# Designing a minibinder against a DUF3876 protein

The target is a DUF3876 domain-containing protein from Paraburkholderia.

Target sequence: MAVCAIATAVALSGCGQRDGEQFLGKWENAKRKETVEITKNGDSFLVADTHPNFAFGGLQTDKIPATYQSGVLQVATGFGTMNIGYDKAHDLLLMPTMGGTAELTRVK

Starting binder sequence: GDDAEVAAFARFFGMLSSLISHYRDEAGGGVDEDEIREKVRARFLSIFKDEVELTSDLDDDEIEDLGEELFNQLRAAYETEPDAPKAYSLSQ

Folding the sequences together gives this model.
């Protein structure tokens, strides 16, 4: 019966892998006026990146699917893939940008 | 690809498409495509500079060079497949 109980607990726990849980939540960089919300959708993640629309004013939200692999979220686009990182020591989201890596802090 | 280049493409392609539509609508068919292209390019480079200045220590010449390279690549992608950034939506 202990084996069945262990298997039952594993089955209940195993519905969603814990891989990538460090990315979940809301993140911000006030200097960039940027907010990123990362949520889980089945076996993948959705990255909702809200930032200024410099062309027409206001805020713009881009929703980008991602998959967890080897400590990063991989974002696939029509132009290739990029990696969103996580700094565990400081609890920072690491977003690639044209000017380098932007650091975002978790919103509590 | 280079993560910085992919990030730039992901952010700026939708904006490029919107700028093209905007200036075509503004022109109402009375302006040639070369003039529309130059208005789009000038606006794109201005916005690119504003975005990159928030996140980098690059000087103005470096920003202009990167912006021109990005604009040329995105314009080429737009002319080939205007909907290119949709490649990997979440399934289901």
């Amino acid at each position: 019966m202990a084996v069945c109980a262990i298997a039952t607990a594993v089955a209940l726990s195993g519905c969603g892998q814990r891989d990538g849980e460090q990315f979940l939540g809301k993140w911000e960089n006030a200097k960039r006026k940027e907010t990123v919300e990362i949520t889980k959708n089945g076996d993948s993640f959705l990255v909702a990146d809200t930032h200024p629309n410099f062309a027409f004013g206001g805020l713009q939200t881009d929703k980008i699917p991602a998959t967890y692999q080897s400590g990063v979220l991989q974002v696939a686009t029509g132009f290739g893939t990029m990696n969103i990182g996580y700094d565990k020591a400081h609890d920072l989201l690491l977003m690639p940008t044209m000017g380098g890596t932007a650091e975002l802090t978790r919103v509590k | 690809g280079d993560d910085a280049e992919v990030a730039a493409f992901a952010r700026f392609f939708g904006m490029l498409s919107s700028l093209i539509s905007h200036y075509r609508d503004e022109a109402g068919g009375g302006v040639d495509e070369d003039e529309i292209r130059e208005k789009v390019r000038a606006r794109f480079l201005s916005i690119f500079k504003d975005e990159v200045e928030l996140t980098s220590d690059l000087d103005d010449d470096e920003i202009e060079d990167l912006g021109e390279e990005l604009f040329n690549q995105l314009r080429a992608a737009y002319e080939t497949e205007p909907d290119a950034p949709k490649a990997y939506s979440l399934s289901q």

Every structure and every effect on binding here is a computational prediction, not a measurement.

## Binder helices 4 and 1

The first mutation is Ala87 to Leu in binder helix 4, where alanine only grazes the target's Thr77 and Gly78. Our calculations indicate that it is about neutral toward complex formation, so the starting design remains the current lead. Leucine finds no lasting partner, which suggests that extra hydrophobic bulk has little to do here.

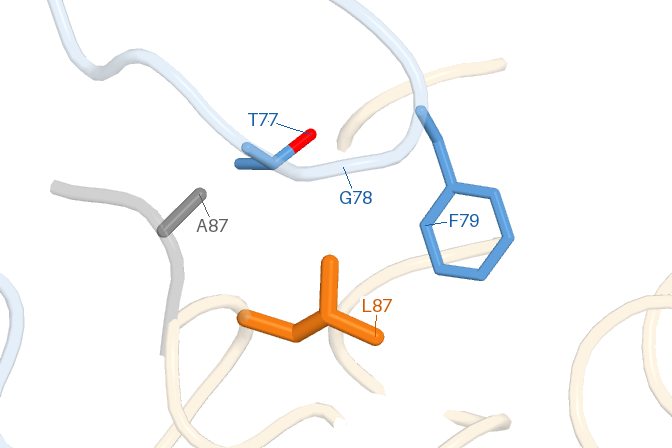
Ala87 to Leu near target Thr77, Gly78 and Phe79, with the old binder overlaid on the new pose (old side chain gray, new one orange, target residues blue). Dashes in these pictures mark polar contacts in a single prediction; a bond that most other predictions lack is treated as absent in the text.

Next comes Arg11 to Pro in helix 1. The arginine forms salt bridges with the target's Glu34 and Asp49 and rests against its His51, though it also lies near the target's positive Arg32. In this mutant, predicted binding is weaker than in the current lead. No reliable binding pose emerges. Proline has no charge and no backbone NH, so it probably costs both the salt bridges and some helix stability.

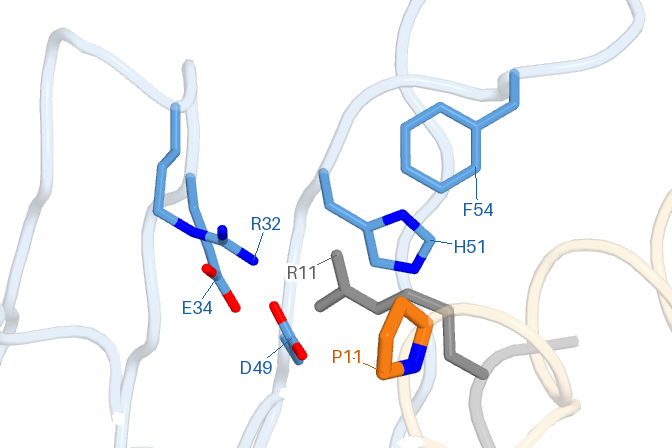
Arg11 to Pro, with target Arg32, Glu34, Asp49, His51 and Phe54.

## Helix 2, the tail and the end of helix 1

Ile47 to Ala changes a helix 2 residue that lies against the target's Phe54 and Ala55. Given this mutation, the model expects greatly improved binding, and the mutant becomes the current lead. Alanine keeps both contacts, and the binder's Asp50 now reaches Phe54 too. The smaller side chain probably lets this target loop settle more comfortably against the helix.

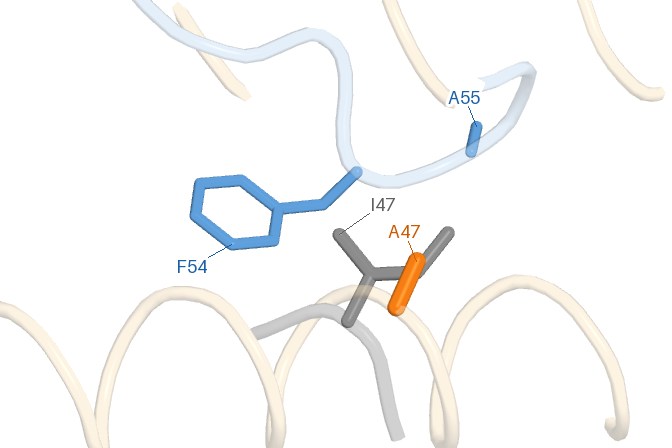
Ile47 to Ala beside target Phe54 and Ala55.

Leu90 to Asn alters the binder's C-terminal tail, where leucine has no consistent contact with the target. Relative to the current lead, the predicted interaction is neither stronger nor weaker, and the mutation is dropped. Asparagine finds no partner either. Elsewhere, the binder's Val52 loses touch with the target's Met98 at no evident cost.

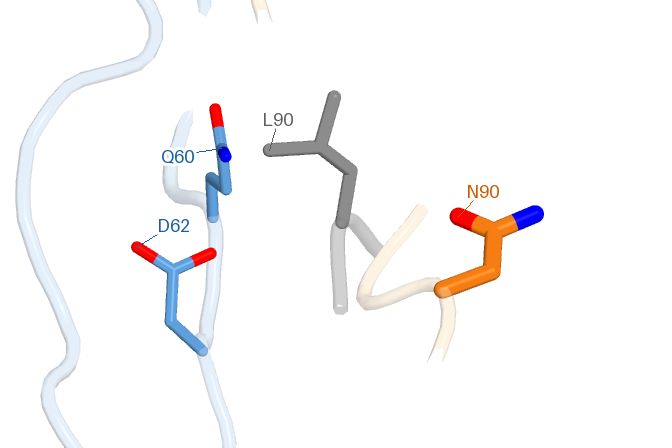
Leu90 to Asn, with target Gln60 and Asp62.

Next door, Ser91 to Thr replaces another tail residue without a lasting target contact. Under this mutation, the modelled interface stays about as strong, so serine stays. Threonine merely brushes the target's Pro65, apparently too lightly to matter.

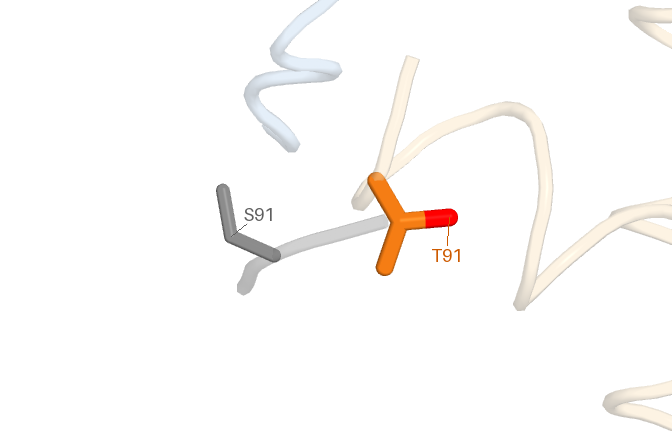
Ser91 to Thr, with the old binder overlaid on the new pose and no target residue close enough to draw.

His22 to Ile changes a helix 1 residue that leans on the target's Phe56. This mutant is predicted to bind far less tightly than the current lead. The model cannot place it on the target with confidence, so any reason is tentative. A flat histidine ring may suit the aromatic Phe56 better than a branched aliphatic group does.

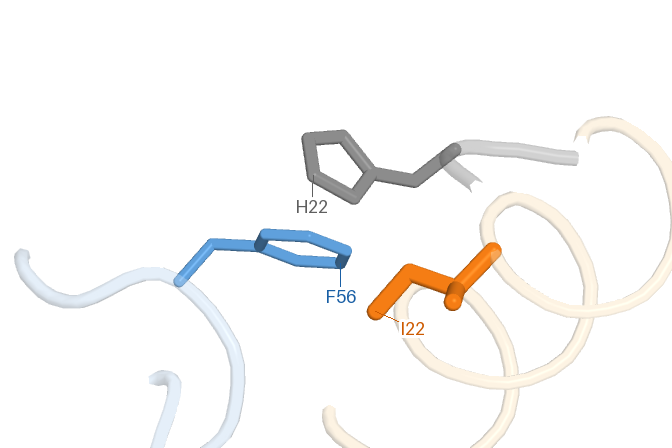
His22 to Ile near target Phe56, with the mutant overlaid on the earlier pose.

Val52 to Thr, in helix 2, swaps a methyl for a hydroxyl on a residue that touches the target's Met98. Our calculations indicate that this strongly disfavors complex formation. Threonine does not hold that contact, and the binder's Ala10 parts from the target's Thr77. Since the Leu90 to Asn mutant loses the same Met98 contact without penalty, the cause may instead be a polar group in greasy surroundings.

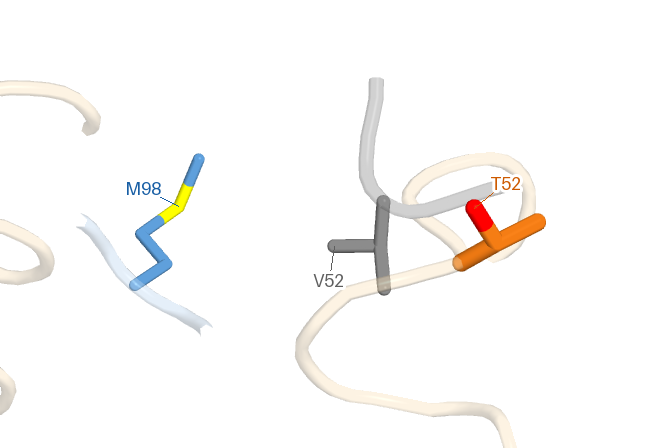
Val52 to Thr near target Met98.

## The first half of helix 1, and Glu51 on helix 2

Phe9 to Arg replaces a helix 1 ring that sits against the target's Phe79. In this mutant, computed binding is stronger, and it becomes the current lead, with Ala47 carried along. Arginine still contacts Phe79, plausibly because its long chain and flat, positive tip suit an aromatic ring. The gain may also be indirect: the binder's Ala4 meets the target's Gly100, Tyr88 meets Gly78, and Arg11 gains a hydrogen bond to His51, although Ala7 leaves the target's Thr97.

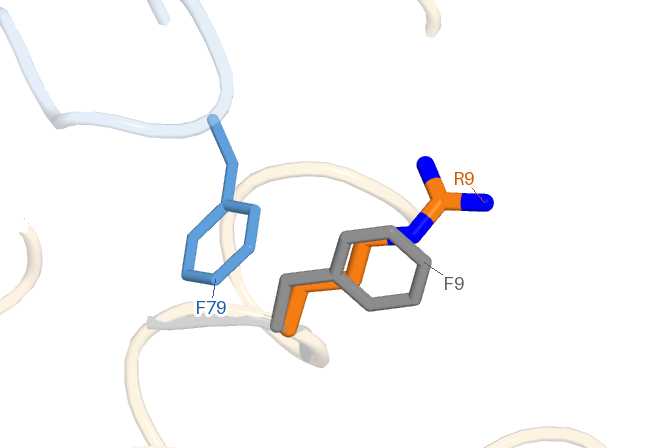
Phe9 to Arg beside target Phe79.

Ala4 to Glu puts a charge near the start of helix 1, where alanine touches the target's Gly100. Given this mutation, the model expects diminished binding. Glutamate reaches both Thr97 and Gly100 but forms no salt bridge. At the binder's other end, Tyr88 loses the target's Gly78 and Phe79, and Leu90 loses its Ile64. The larger, charged side chain may nudge the binder out of its preferred seat.

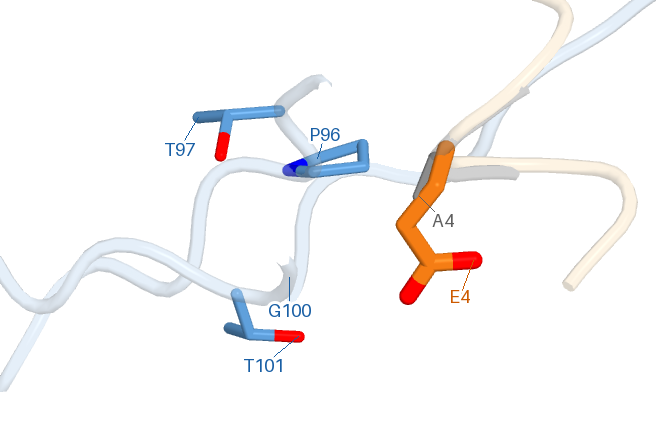
Ala4 to Glu, with target Pro96, Thr97, Gly100 and Thr101.

Glu51 to Trp changes a helix 2 residue that lies along the target's Phe54. Relative to the current lead, it makes the predicted interaction much weaker. Tryptophan touches the target's His51 as well as Phe54, but the binder's Gln92 loses its backbone hydrogen bond to the target's Lys63 and its contact with Pro65. The ring may be too bulky, or the negative charge may be missed near the target's Arg32.

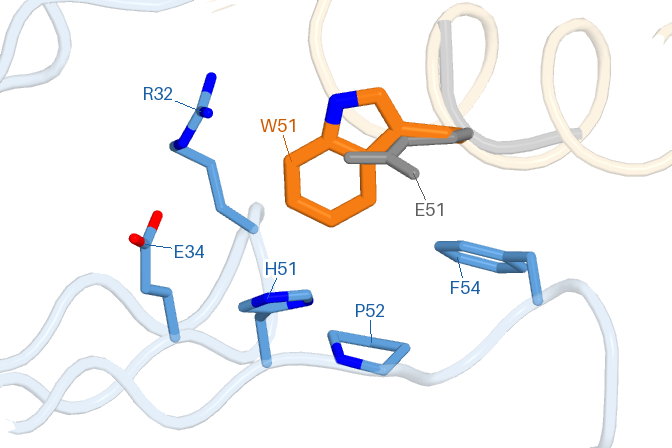
Glu51 to Trp, with target Arg32, Glu34, His51, Pro52 and Phe54.

Arg11 to Pro now returns on the current lead, where arginine bridges to the target's Glu34 and Asp49 and both touches and hydrogen-bonds to its His51. Under this mutation, the modelled interface becomes much weaker. Proline keeps none of these contacts and the binder shifts, with its Asp3 leaving the target's Met82 and Asn83. New contacts, such as binder Leu66 with target Met98, apparently cannot replace the charged anchor.

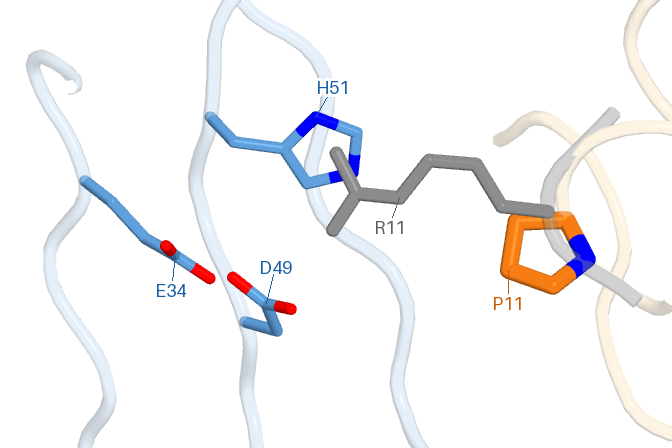
Arg11 to Pro, with target Glu34, Asp49 and His51.

Arg9 to Leu revisits the binder position that rests on the target's Phe79. The model predicts that this mutant should bind less tightly than the current lead. Leucine still touches Phe79, but the binder's Tyr88 trades the target's Gly78 and Phe79 for Thr77, and Gln92 loses its backbone bond to Lys63. Phenylalanine, arginine and leucine all reach the same ring, so that contact alone does not explain the preference for arginine.

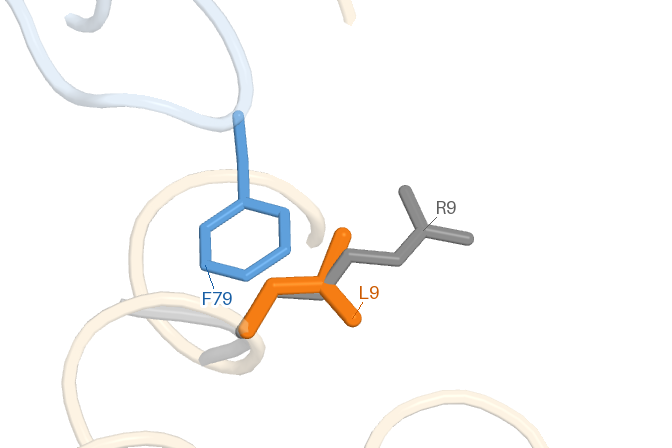
Arg9 to Leu beside target Phe79.

Arg11 to Leu puts a helix-friendly hydrocarbon in place of the binder's link to the target's Glu34, Asp49 and His51. Our calculations indicate that it strongly disfavors complex formation. Leucine touches the target's Phe54 instead, while the binder's Asp50 loses Phe54 and Ala47 loses Ala55. Because leucine suits a helix, the earlier proline penalties probably reflect lost arginine chemistry and not just backbone strain.

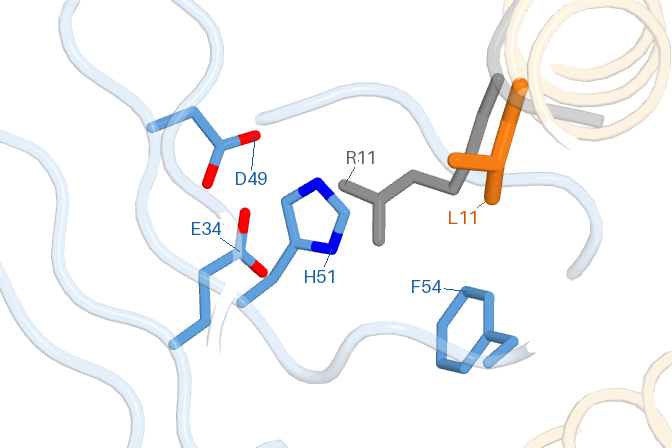
Arg11 to Leu, with target Glu34, Asp49, His51 and Phe54.

Arg11 to Thr offers the same three target residues a small polar side chain. In this mutant, predicted binding is far weaker than in the current lead. Threonine only skims the target's Phe54, the binder moves, and its Arg43 loses a hydrogen bond to the Phe54 backbone. Polarity alone seems insufficient, as the acidic pair appears to need reach and positive charge.

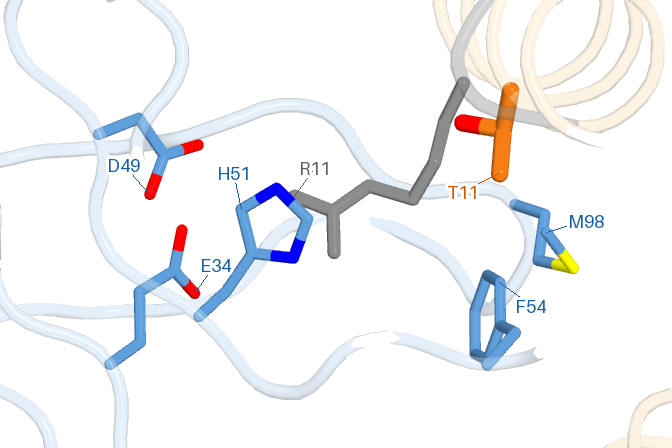
Arg11 to Thr, with target Glu34, Asp49, His51, Phe54 and Met98.

## Around the target's Phe54 to Phe56 loop and Arg32

Ser21 to Lys changes a helix 1 residue with no regular target contact. Given this mutation, the model expects essentially unaltered binding, and the current lead stands. Lysine makes no regular contact either, and presumably points into solvent.

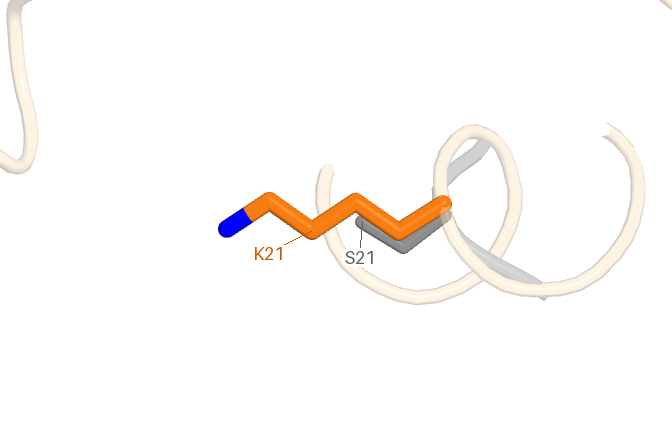
Ser21 to Lys, with no target residue close enough to draw.

One turn back, Ser18 to Phe enlarges a binder residue that only lightly meets the target's Phe56. Relative to the current lead, the computed interaction is much weaker. The new ring does lie against Phe56, but the binder is displaced and its Gln92 loses the target's Lys63 and Pro65. There is probably too little room for a ring without disturbing the rest of the fit.

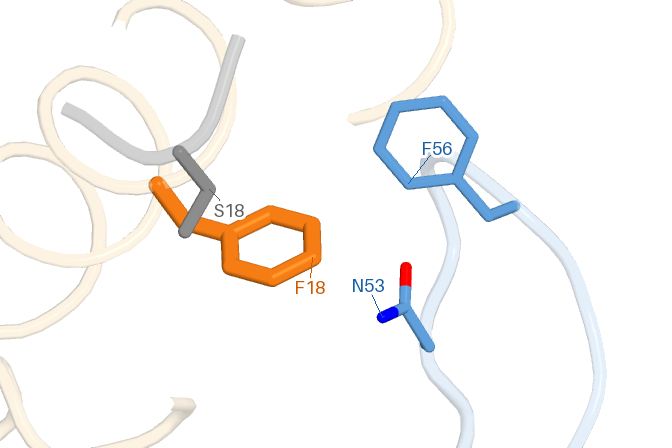
Ser18 to Phe, with target Asn53 and Phe56.

Ala47 to Tyr places a large side chain where the binder's alanine meets the target's Phe54 and Ala55. Under this mutation, the predicted interface becomes much weaker. Tyrosine touches both and hydrogen-bonds to the Ala55 backbone, and the binder's Glu51 forms a salt bridge with the target's Arg32. However, the binder's Glu51 and Leu54 lose the target's Phe54, and Arg43 loses its bond to that residue's backbone. As with isoleucine, bulk here seems to keep neighboring residues from the loop.

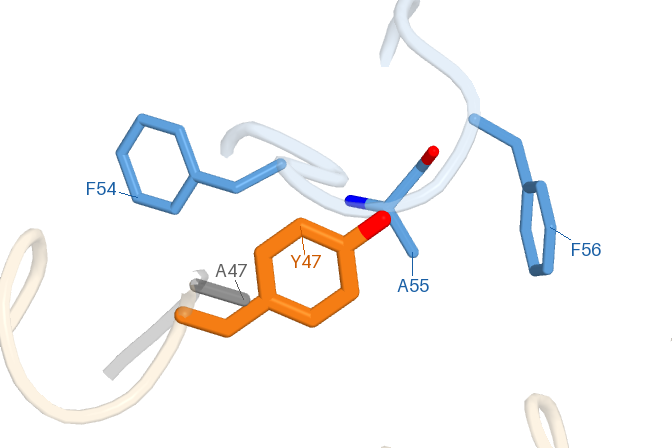
Ala47 to Tyr, with target Phe54, Ala55 and Phe56.

Thr55 to Trp enlarges a helix 2 residue that contacts the target's Arg32. By prediction, this mutant should bind about as well as the current lead, and it is not kept. Tryptophan retains Arg32 and adds the target's Met98, while the binder's Leu54 also reaches Arg32. The site seems to have room to spare, but added contact does not guarantee a gain.

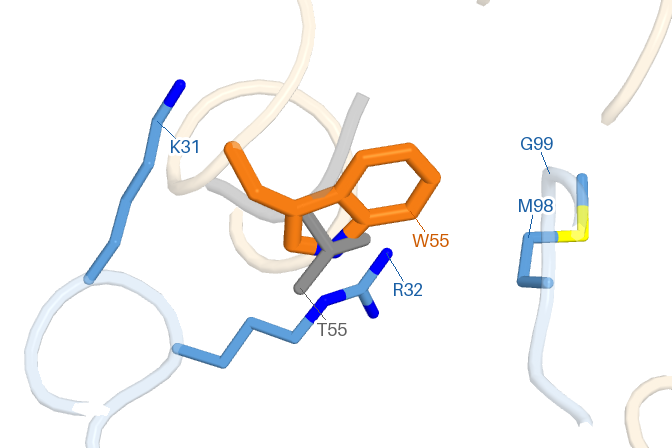
Thr55 to Trp, with target Lys31, Arg32, Met98 and Gly99.

Glu51 to Arg reverses the charge of a binder residue lying along the target's Phe54. Our calculations indicate that this strongly disfavors complex formation. Arginine keeps Phe54 but sits close to the target's Arg32. The binder slides, with Ala47 leaving the target's Phe54 and Ala55, and Phe48 leaving Met98. Charge repulsion probably contributes, and, like tryptophan, this replacement both adds size and removes the acid.

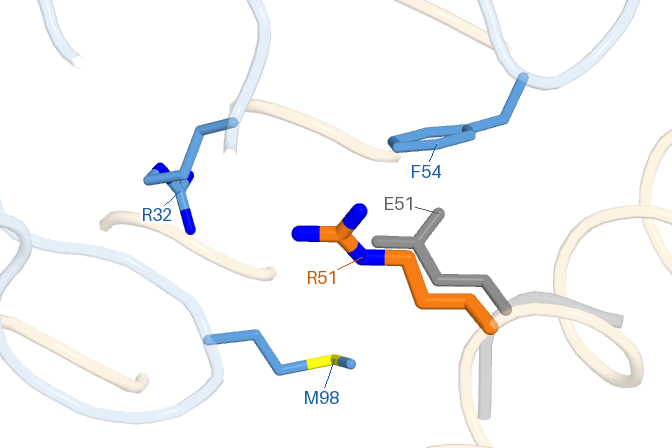
Glu51 to Arg, with target Arg32, Phe54 and Met98 and the old binder overlaid on the new pose.

## The whole interface

The best design carries two mutations, Ile47 to Ala and Phe9 to Arg. It is predicted to bind far better than the starting design, and its interface is modelled with confidence.

Final binder sequence: GDDAEVAARARFFGMLSSLISHYRDEAGGGVDEDEIREKVRARFLSAFKDEVELTSDLDDDEIEDLGEELFNQLRAAYETEPDAPKAYSLSQ

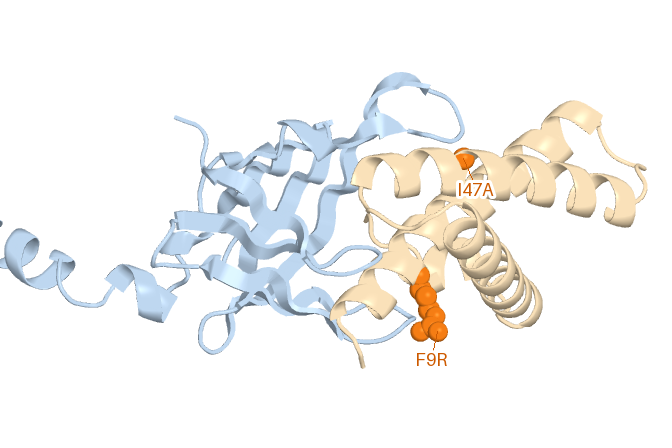
The final complex, with the target pale blue, the binder pale orange and the side chains that differ from the start as orange spheres.

The predictions favor a long, positive side chain at binder position 11, where arginine pairs with the target's Glu34 and Asp49 and engages its His51. Proline, leucine and threonine all do worse. Against the target's Phe79, binder position 9 favors arginine over phenylalanine or leucine.

Along the target's Phe54 to Phe56 loop, they favor small binder residues, Ala47 and Ser18, together with His22 against Phe56. Alanine at 47 appears to leave room for the binder's Arg43, Asp50, Glu51 and Leu54 to gather around the target's Phe54. Elsewhere, binder position 52 does best with nonpolar valine, and position 4, beside the target's Gly100, with small, uncharged alanine.

The changes to avoid, on these predictions, are bulk at binder positions 18 and 47, a large or positive replacement for Glu51 near the target's Arg32, a hydroxyl at 52, glutamate at 4 and proline at 11. Binder positions 21, 55, 87, 90 and 91 tolerate the replacements tried, with no predicted gain.